# Fitting an antibody to a MarR family regulator

How can an antibody cover an oily surface while satisfying the charges scattered around it? This site on a MarR family transcriptional regulator from Acidimicrobiia poses that problem: its helices present leucines, valines and alanines among aspartates and arginines. Burying hydrocarbon is generally favorable, whereas burying an unpaired charge is costly.

The target sequence is: MAEVDLTLAQYRVLVFVDGVDRPATEVARLLGVSPSTLTSVVDGLCGRDLVQRLSDPADGRRVVLSITDDGRARVARADAAVADRLSGLLARLGPERASAALDGLDLLNEAMDDYLREHFGGRR

The starting antibody Fv is: VH: QVQLVQSGSELKKPGASVKVSCKASGYTFTGYPIHWVRQAPGQGLEWMGWIDPKTGEPTYADDFKGRFVFSLDTSVSTAYLQISSLKAEDTAVYYCARSLRKKRPFDYWGQGTLVTVSS VL: DIVMTQSPLSLPVTPGEPASISCKSSQSIRMLFFGFSYLAWYLQKPGQSPQLLIYWAMLRYSGVPDRFSGSGSGTDFTLKISRVEAEDVGVYYCKQSYSRSAFGQGTKLEIK

Predicted structure:
């Protein structure tokens, strides 16, 4: 992620909120960090105009994280870099092992979708 | 080497039934989901659903719940699409396709089966 | 329900020139762990079955020429052809497989 000027934590936050506004508490749980650690990461993103804090429509005291247009552009560049790097690694494995690796990635993403459904009411 | 070969075109009257076959070869049939896709004349592709080749359990897209039935015969590596109570609007080319997993892309397609329903 | 919207629906191109096709999803189809999305591109040449070009938004399927490339993530996706050849004529479809597969309307690429 250094090539796109993002820390891993910043990238993960952008991924979690790309296309989906999320409560800050939910993002902290997804990232596996304390609320104060998330606040520090989000402060950095807000200072760069990649994320914004909004009021929760259901509870005005709660914070919702929303990606900006610049944030969406930044995460798109990061995604391209990750995909390019992974494509190179997959090419080294040969067809059968590359297919197995892609199956593993698909299964991990499926597990995350199940986790979100169980803990956040079917969002993503 | 991998092939999906579908049965030939069908001409039917409204109210009849049709059964389209999709015979797989060159791979382990039970390892790959089979999907069905409809294309009405001059129209785009419509995903109809899929069938789990290990269990035989079908999943249908909402618009295809009812008269459309997916089935298998694993002894001959063949998937089937049956359409009952045929209507004129069922006139289309029907494709089978396989994927490695239900969310993976369709890497091999059958040649399509034209079903024509007319009076 | 995830709606896939392609533009343009018709794309006349002079051979040798680039082409670009847009596909937008009504909601995110991103994988959360890895920089991919559940998006594939297919080409249906006249009189043929569809064939896979691009999967997971950016990965080129085996045997697909490198003049084809996919980009985008989340909700906005693009298929590019760097130099169109006569054999590229047909209808291009995007498809999401995140939740109950759905195709875009198709983009008919024609030679002027």
């Amino acid at each position: 992620m250094a090539e796109v000027d993002l820390t891993l934590a910043q990238y993960r936050v952008l991924v979690f909120v790309d296309g989906v506004d999320r409560p800050a508490t939910e993002v902290a749980r997804l990232l596996g960090v304390s609320p104060s650690t998330l606040t520090s990461v989000v402060d950095g993103l807000c200072g760069r105009d990649l994320v914004q804090r909004l009021s929760d429509p259901a509870d005005g005291r709660r914070v919702v994280l929303s990606i900006t247009d610049d944030g969406r552009a930044r995460v798109a560049r990061a995604d391209a870099a990750v995909a390019d790097r992974l494509s190179g690694l997959l090419a080294r494995l040969g067809p059968e092992r590359a297919s197995a690796a892609l199956d593993g990635l698909d299964l991990l993403n499926e597990a995350m979708d199940d986790y979100l459904r169980e803990h956040f009411g079917g969002r993503r | 080497q991998v092939q999906l070969v579908q049965s030939g075109s069908e001409l039917k009257k409204p109210g009849a039934s049709v059964k389209v076959s999709c015979k797989a070869s060159g791979y382990t049939f039970t390892g790959y989901p089979i999907h069905w896709v409809r294309q009405a004349p001059g129209q785009g592709l419509e995903w109809m659903g899929w069938i789990d080749p290990k269990t035989g359990e079908p999943t249908y897209a909402d618009d295809f719940k009812g008269r459309f039935v997916f089935s298998l015969d694993t002894s001959v590596s063949t998937a089937y699409l049956q359409i009952s109570s045929l209507k004129a609007e069922d006139t289309a080319v029907y494709y089978c396709a396989r994927s490695l997993r239900k969310k993976r892309p369709f890497d091999y397609w059958g040649q399509g089966t034209l079903v024509t329903v007319s009076s | 329900d995830i709606v896939m919207t392609q533009s343009p629906l018709s794309l006349p191109v002079t051979p040798g020139e680039p082409a670009s096709i847009s596909c937008k999803s009504s909601q995110s189809i991103r994988m959360l762990f890895f920089g991919f999305s559940y998006l594939a591109w297919y080409l249906q040449k006249p009189g043929q079955s569809p064939q896979l070009l691009i999967y997971w938004a950016m990965l080129r399927y085996s045997g697909v020429p490198d003049r084809f490339s996919g980009s985008g993530s989340g909700t906005d996706f693009t298929l590019k052809i760097s130099r169109v050849e006569a054999e590229d004529v047909g209808v291009y479809y995007c498809k999401q497989s995140y939740s109950r597969s759905a195709f875009g309307q198709g983009t008919k690429l024609e030679i002027k």

Nothing here comes from a binding measurement; every structure and outcome is a computed prediction. Antibody residues carry H: for the heavy chain or L: for the light chain, and target residues have no prefix. Numbering runs sequentially along each chain.

At the start, CDR-L1 and CDR-L2 cover the nonpolar surface, while basic residues of CDR-H3 meet Asp103, Asp106 and Asp113. Each mutant is made from, and compared with, the best design so far, called the parent.

## 1. L:p.Arg100Leu

Is predicted binding diminished in the L:p.Arg100Leu mutant? No, it is about the same, and the parent stays. Neither arginine nor leucine at this CDR-L3 position keeps in contact with the target, which may be why removing the charge matters so little.

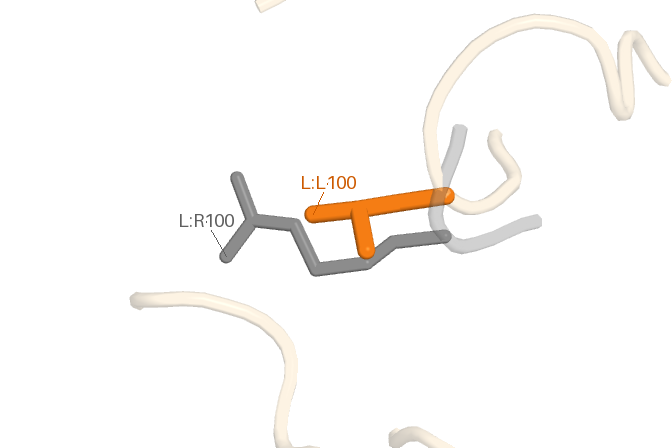
L:p.Arg100Leu is shown with the old side chain gray and the new one orange; target residues, blue in other close-ups, are too distant to appear. These views use one predicted model apiece and draw its polar contacts as dashes; only those that persist from model to model count as bonds in the text.

## 2. L:p.Arg30Pro/L:p.Met31Glu

What would you expect from L:p.Arg30Pro/L:p.Met31Glu? Expect much weaker binding, so the parent is kept.

In CDR-L1, L:Arg30 lies against Val15 and forms salt bridges with Asp18 and Asp79, while L:Met31 rests on Asn109. The mutant cannot be placed reliably on the target. Proline cannot make those bridges and restricts the backbone, and glutamate brings negative charge to an acidic site, so either could be responsible.

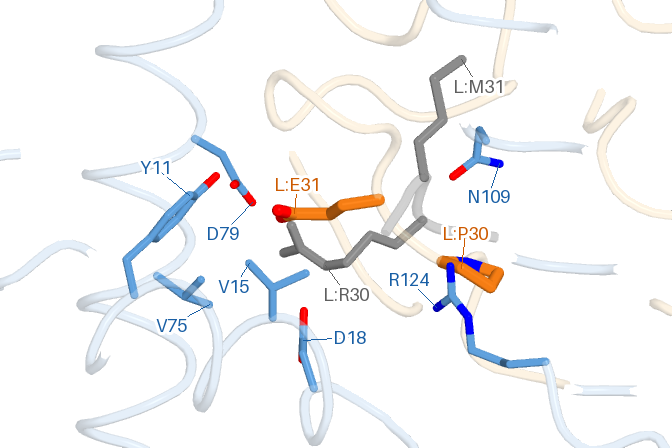
L:p.Arg30Pro/L:p.Met31Glu is laid onto the parent's pose, near Val15, Asp18, Asp79 and Asn109.

## 3. L:p.Leu32Arg

Where does L:p.Leu32Arg belong: stronger binder, weaker binder, or no change? Essentially no change is predicted, and it is not adopted.

This CDR-L1 leucine touches Phe16, Met112, Leu116 and Arg124. Arginine keeps Met112 and Leu116 and adds a salt bridge to Asp113, but leaves Phe16 and approaches the like charge of Arg22. The gains and costs plausibly cancel.

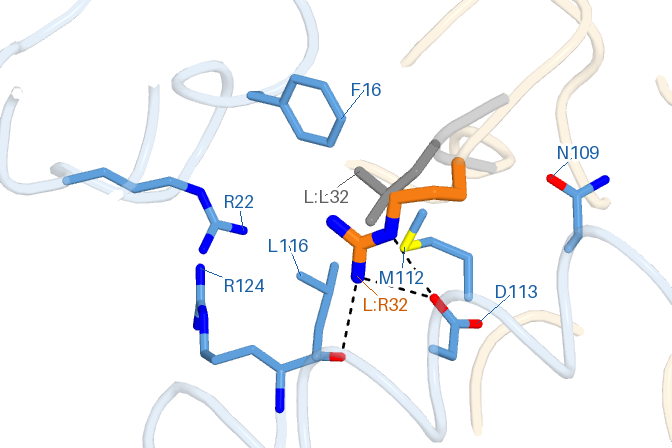
L:p.Leu32Arg is shown with Phe16, Arg22, Met112, Asp113 and Leu116.

## 4. L:p.Tyr61Phe/L:p.Tyr98Leu/L:p.Ser99Asp

Is binding gained or reduced with L:p.Tyr61Phe/L:p.Tyr98Leu/L:p.Ser99Asp? Gained, by prediction, and this mutant becomes the parent.

In CDR-L3, L:Tyr98 only grazes Arg124, whereas leucine settles against it; an arginine offers a hydrocarbon stem as well as a charge. L:Phe33 and L:Phe34 also gain contact with Asn109. The other replaced positions have no lasting target contact before or after. Leucine is the visible change, but the credit cannot be separated.

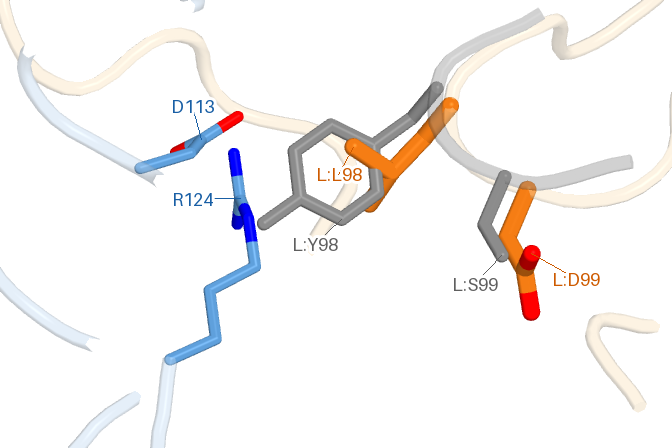
L:p.Tyr98Leu/L:p.Ser99Asp is shown with Asp113 and Arg124.

## 5. H:p.Lys102Pro

Does H:p.Lys102Pro diminish binding? No, predicted binding is enhanced, and the replacement is carried forward. Neither residue steadily touches the target, so contacts do not explain the gain. Proline may hold CDR-H3 in a shape that suits its contacting neighbors.

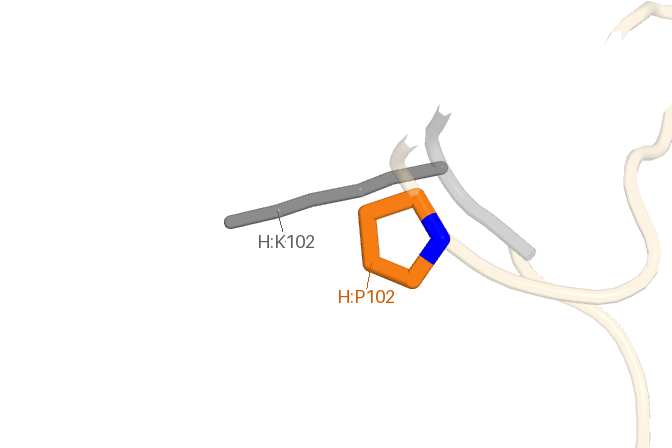
H:p.Lys102Pro is shown with no target residue near enough to draw.

## 6. H:p.Arg104Asn/L:p.Phe34Ala/L:p.Leu59Trp

What should happen with H:p.Arg104Asn/L:p.Phe34Ala/L:p.Leu59Trp? Expect far weaker binding; the parent stands.

L:Phe34 nestles among Val82, Leu86 and Leu105, which alanine scarcely reaches. In CDR-L2, tryptophan trades the Leu86 contact of L:Leu59 for Ser87, Leu90 and Leu102. H:Asn104 hydrogen-bonds to Asp106, against which the arginine lies in the parent. Vacating the hydrophobic patch is a likely cost, although it is not tested alone.

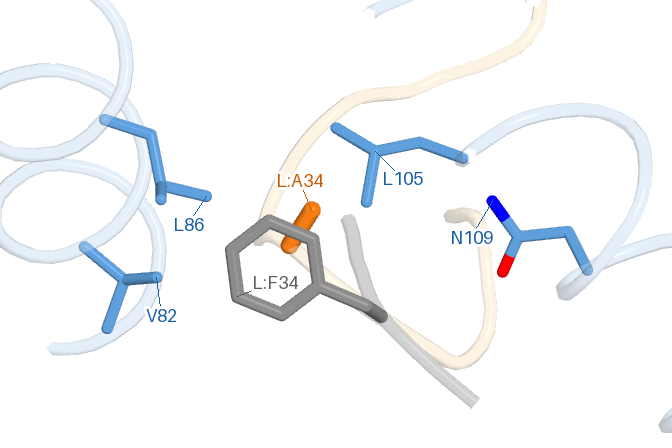
L:p.Phe34Ala is shown with Val82, Leu86, Leu105 and Asn109.

## 7. H:p.Arg104Lys/L:p.Met31Arg

Would you sort H:p.Arg104Lys/L:p.Met31Arg under stronger, weaker or unchanged? Predicted binding is about unchanged, so the parent remains.

Both new side chains form salt bridges with Asp106, and L:Arg31 preserves methionine's contact with Asn109. New ion pairs need not help, perhaps because charged groups must give up water to form them.

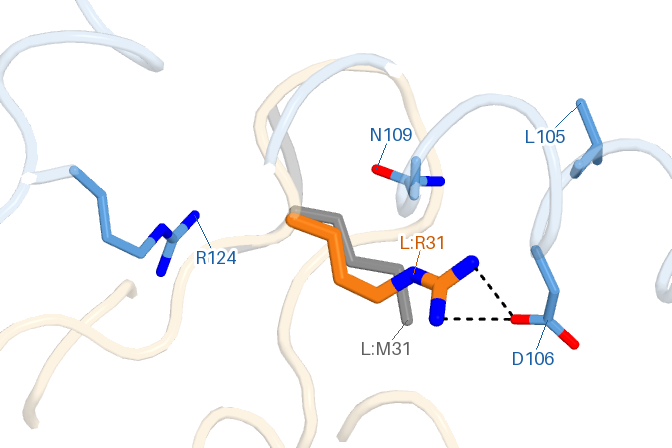
L:p.Met31Arg is shown with Leu105, Asp106, Asn109 and Arg124.

## 8. H:p.Ser99Ala

Is modelled binding gained or reduced with H:p.Ser99Ala? Reduced, and serine stays.

Neither residue at this CDR-H3 position has a stable target contact. Yet L:Phe36 loses Asp79, L:Met58 loses Ala80 and L:Leu59 loses Leu86. The hydroxyl might support the antibody's own structure, but the contacts leave the cause open.

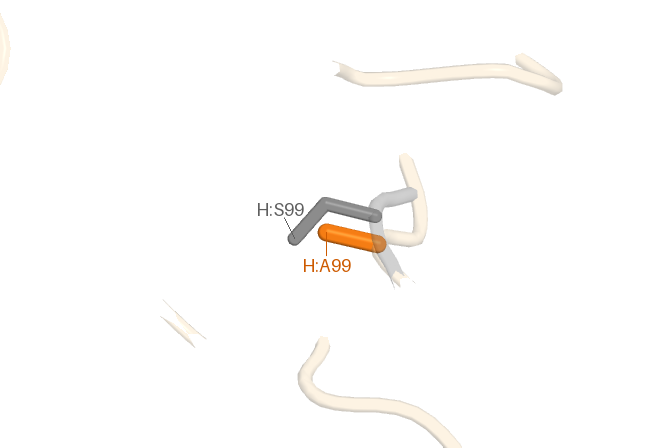
H:p.Ser99Ala is shown without target residues, as none lies close enough.

## 9. L:p.Leu32Tyr/L:p.Leu98Lys

Is binding diminished in the L:p.Leu32Tyr/L:p.Leu98Lys mutant? Yes, it is predicted to fall, and neither replacement is kept.

Tyrosine hydrogen-bonds to Asp113, but gives up the Phe16 contact and the backbone hydrogen bond to Arg12 that L:Leu32 makes. Neighboring L:Phe33 also loses its bond to Arg12, and L:Lys98 only brushes Arg124. A shifted CDR-L1, repulsion between lysine and arginine, or both could account for the loss.

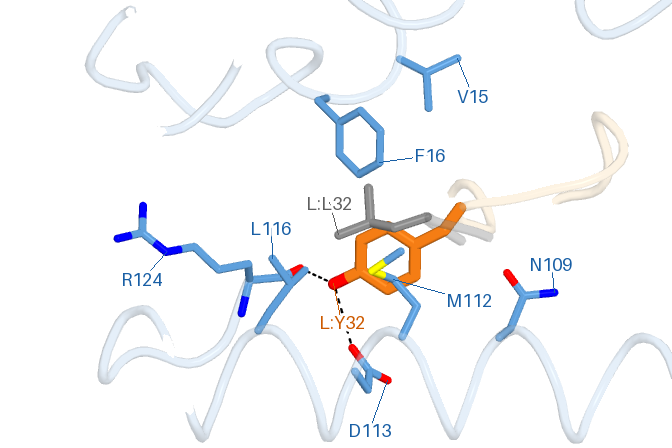
L:p.Leu32Tyr is shown with Phe16, Asn109, Met112, Asp113 and Leu116.

## 10. L:p.Met31Leu

What would you expect if L:p.Met31Leu were applied? Expect weaker binding; methionine is retained.

Leucine still touches Asn109, but backbone hydrogen bonds disappear between L:Leu32 and Arg12, and between L:Phe33 and both Arg12 and Asn109. Its branched shape may displace the loop where flexible methionine, and apparently arginine, can fit.

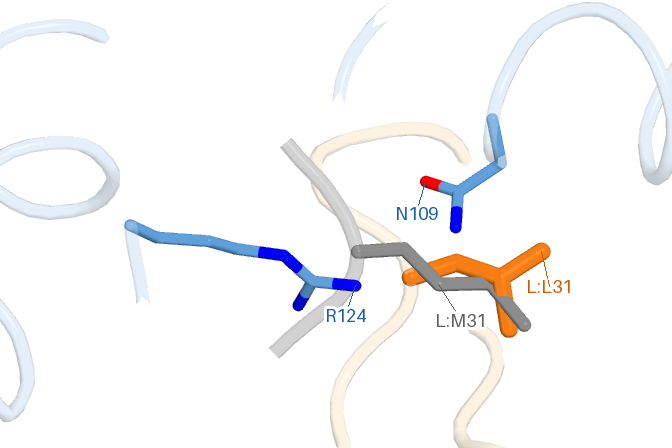
L:p.Met31Leu is shown with Asn109 and Arg124.

## 11. L:p.Phe33Glu/L:p.Tyr55Arg

Which bin takes L:p.Phe33Glu/L:p.Tyr55Arg: stronger, weaker or no change? Much weaker, by prediction, so the parent holds.

L:Phe33 lies against Leu108 and Asn109, with backbone hydrogen bonds to Arg12 and Asn109. Glutamate exchanges all this for a salt bridge to Arg12. Framework residue L:Tyr55 covers Leu102, which arginine hardly meets. The ion pair probably cannot repay the combined loss of nonpolar contact and backbone bonding.

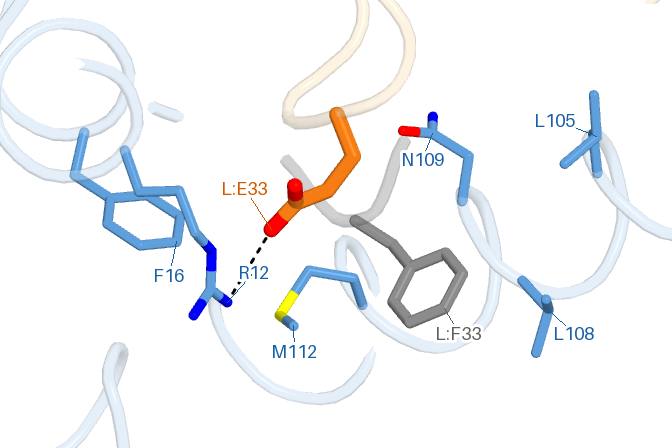
L:p.Phe33Glu is shown with Arg12, Leu108, Asn109 and Met112.

## 12. L:p.Met31Ser

Does binding rise or fall with L:p.Met31Ser? It is computed to fall, and the parent is unchanged.

Serine hydrogen-bonds to Asn109 where methionine leans on it. Meanwhile L:Phe33 loses its backbone bond to Asn109, and L:Phe34 leaves Val82 and Leu86. Together with the leucine and arginine results, this suggests that a long, flexible side chain helps seat the loop.

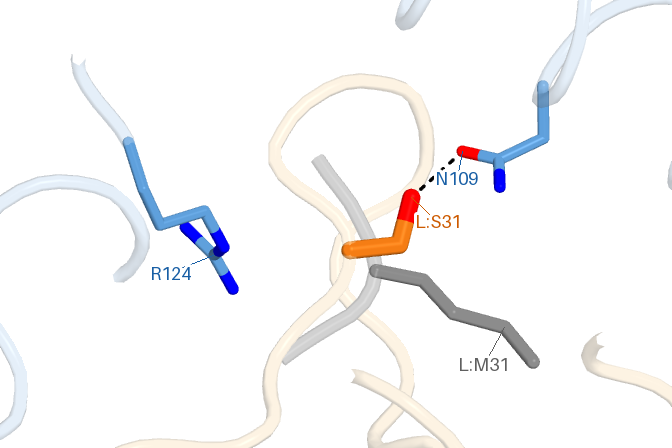
L:p.Met31Ser is shown beside Asn109 and Arg124.

## 13. H:p.Leu100Trp

Is predicted binding diminished by H:p.Leu100Trp? Yes, greatly, and leucine stays.

This CDR-H3 leucine rests against Asp103. Tryptophan keeps that contact and also reaches the target's Ser99, but light-chain contacts with Asp18, Asp79 and Leu86 are lost. The larger ring may tilt the antibody, so that a local gain costs more elsewhere.

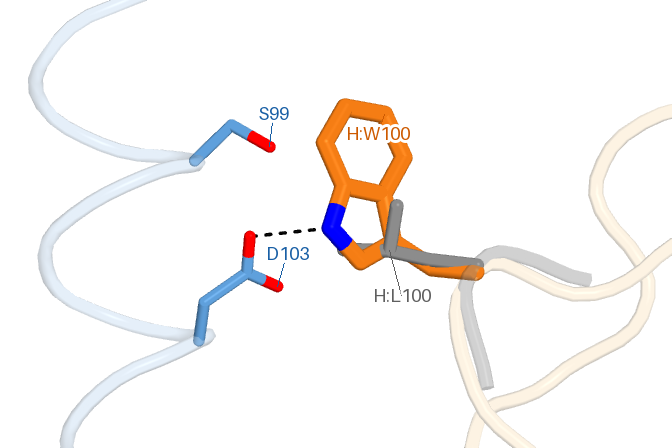
H:p.Leu100Trp is shown with the target's Ser99 and Asp103.

## 14. L:p.Leu32Glu/L:p.Phe33Trp/L:p.Phe36Thr

What do you expect of L:p.Leu32Glu/L:p.Phe33Trp/L:p.Phe36Thr? Expect much weaker binding; none of these is carried forward.

In the parent, L:Leu32 meets Phe16 and Leu116, L:Phe33 meets Leu108, and L:Phe36 spans Asp79, Val82, Ala83 and Leu86. No dependable bound arrangement emerges for the mutant, so its contacts are unknown. Added charge, added bulk and a lost ring could each disrupt this hydrophobic stretch.

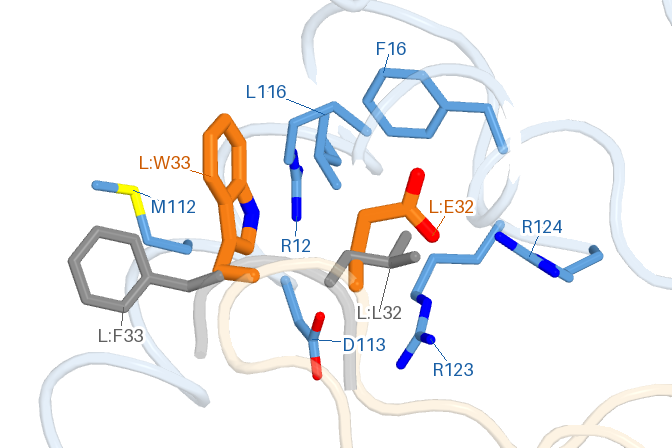
L:p.Leu32Glu/L:p.Phe33Trp is shown with Arg12, Phe16, Met112 and Leu116.

## 15. L:p.Met58Phe

Is L:p.Met58Phe a stronger binder, a weaker binder, or no different? It is predicted to be far weaker and is set aside.

In CDR-L2, methionine lies along Asp79, Ala80 and Ala83. Phenylalanine retains only the alanines, and L:Leu32 and L:Phe33 lose their backbone bonds to Arg12. A rigid ring may fit poorly against this helix and push the light chain out of position.

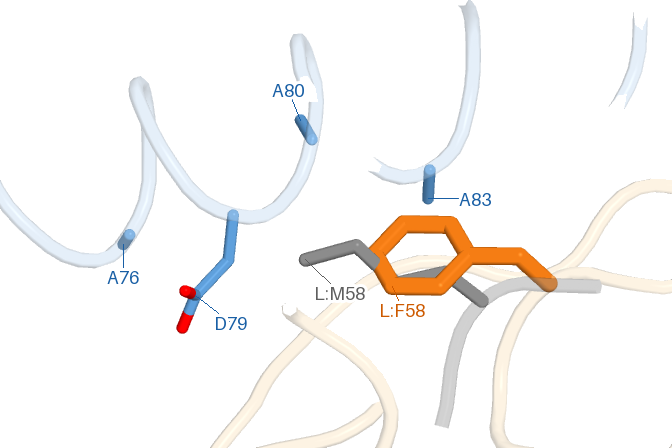
L:p.Met58Phe is shown with Ala76, Asp79, Ala80 and Ala83.

## 16. H:p.Asp52Asn/L:p.Met58Leu

Is binding gained or reduced with H:p.Asp52Asn/L:p.Met58Leu? A gain is predicted, making this the new parent.

Leucine touches Asp79 and Ala83 while releasing Ala80. Elsewhere, L:Arg30 gains a hydrogen bond to Tyr11 and L:Leu32 reaches Val15, though some contact with Leu86 is lost. The CDR-H2 replacement removes a negative charge at a position without steady target contact. A compact aliphatic fit or less repulsion from the acidic site could help, and this mutant cannot distinguish them.

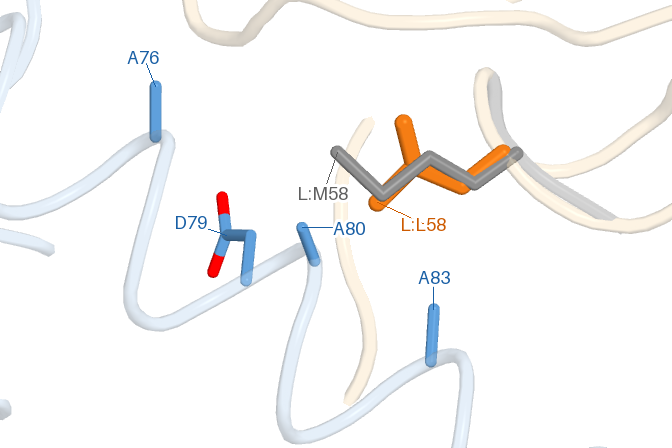
L:p.Met58Leu is shown beside Ala76, Asp79, Ala80 and Ala83.

## 17. H:p.Arg104Ile/L:p.Arg30His

Does H:p.Arg104Ile/L:p.Arg30His diminish modelled binding? Yes, sharply, and the parent is retained.

H:Arg104 pairs with Asp106, while L:Arg30 bridges Asp18 and Asp79 and hydrogen-bonds to Tyr11. The mutant's placement is too uncertain to interpret. Isoleucine is uncharged and histidine is shorter and mostly neutral, so lost salt bridges are a reasonable explanation, with each position's share unknown.

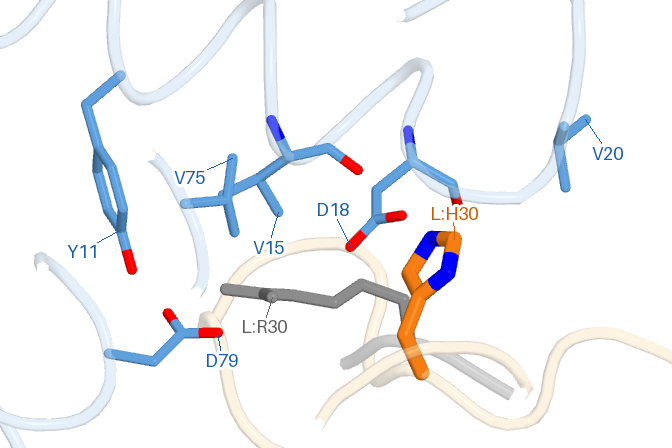
L:p.Arg30His is shown with Tyr11, Val15, Asp18 and Asp79.

## What this target wants from a binder

The best design is mutant 16, predicted to bind far better than the start, with a confidently modelled interface. It carries H:p.Asp52Asn/H:p.Lys102Pro/L:p.Met58Leu/L:p.Tyr61Phe/L:p.Tyr98Leu/L:p.Ser99Asp.

Its sequence is: VH: QVQLVQSGSELKKPGASVKVSCKASGYTFTGYPIHWVRQAPGQGLEWMGWINPKTGEPTYADDFKGRFVFSLDTSVSTAYLQISSLKAEDTAVYYCARSLRPKRPFDYWGQGTLVTVSS VL: DIVMTQSPLSLPVTPGEPASISCKSSQSIRMLFFGFSYLAWYLQKPGQSPQLLIYWALLRFSGVPDRFSGSGSGTDFTLKISRVEAEDVGVYYCKQSLDRSAFGQGTKLEIK

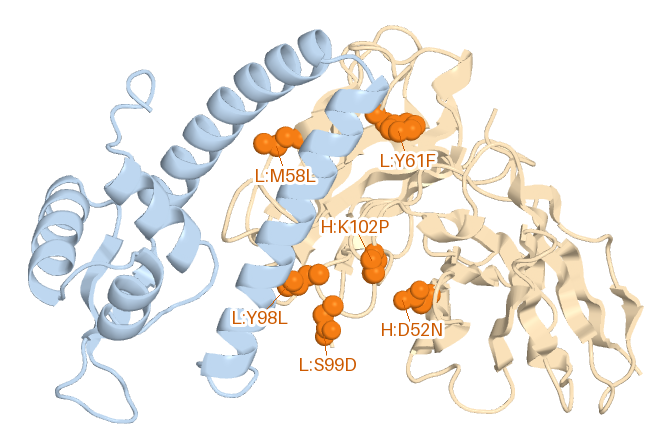
The whole final complex shows the target in pale blue and the antibody in pale orange, with side chains that differ from the start as orange spheres.

The predictions favor a hydrophobic CDR-L1 whose backbone bonds to Arg12 and Asn109. L:Leu32 covers Phe16 and Leu116, while L:Phe33, L:Phe34 and L:Phe36 together cover Val82, Leu86, Leu105 and Leu108. L:Tyr55 and L:Trp56 extend the aromatic surface to Leu102. Around it, basic side chains meet the acids: L:Arg30 at Asp18 and Asp79, H:Arg101 at Asp103 and Glu110, H:Lys103 at Asp113, and H:Arg104 at Asp106, where lysine also appears acceptable. Much of this rests on modelled contacts and combined replacements.

The predictions also favor a long, flexible side chain like L:Met31, aliphatic ones like L:Leu58, L:Leu98 and H:Leu100, and H:Ser99 and H:Pro102 away from direct contact. They argue against large rings in place of L:Leu58 or H:Leu100, leucine or serine in place of L:Met31, and combinations that strip out the central aromatic rings or the arginines that pair with the target's aspartates.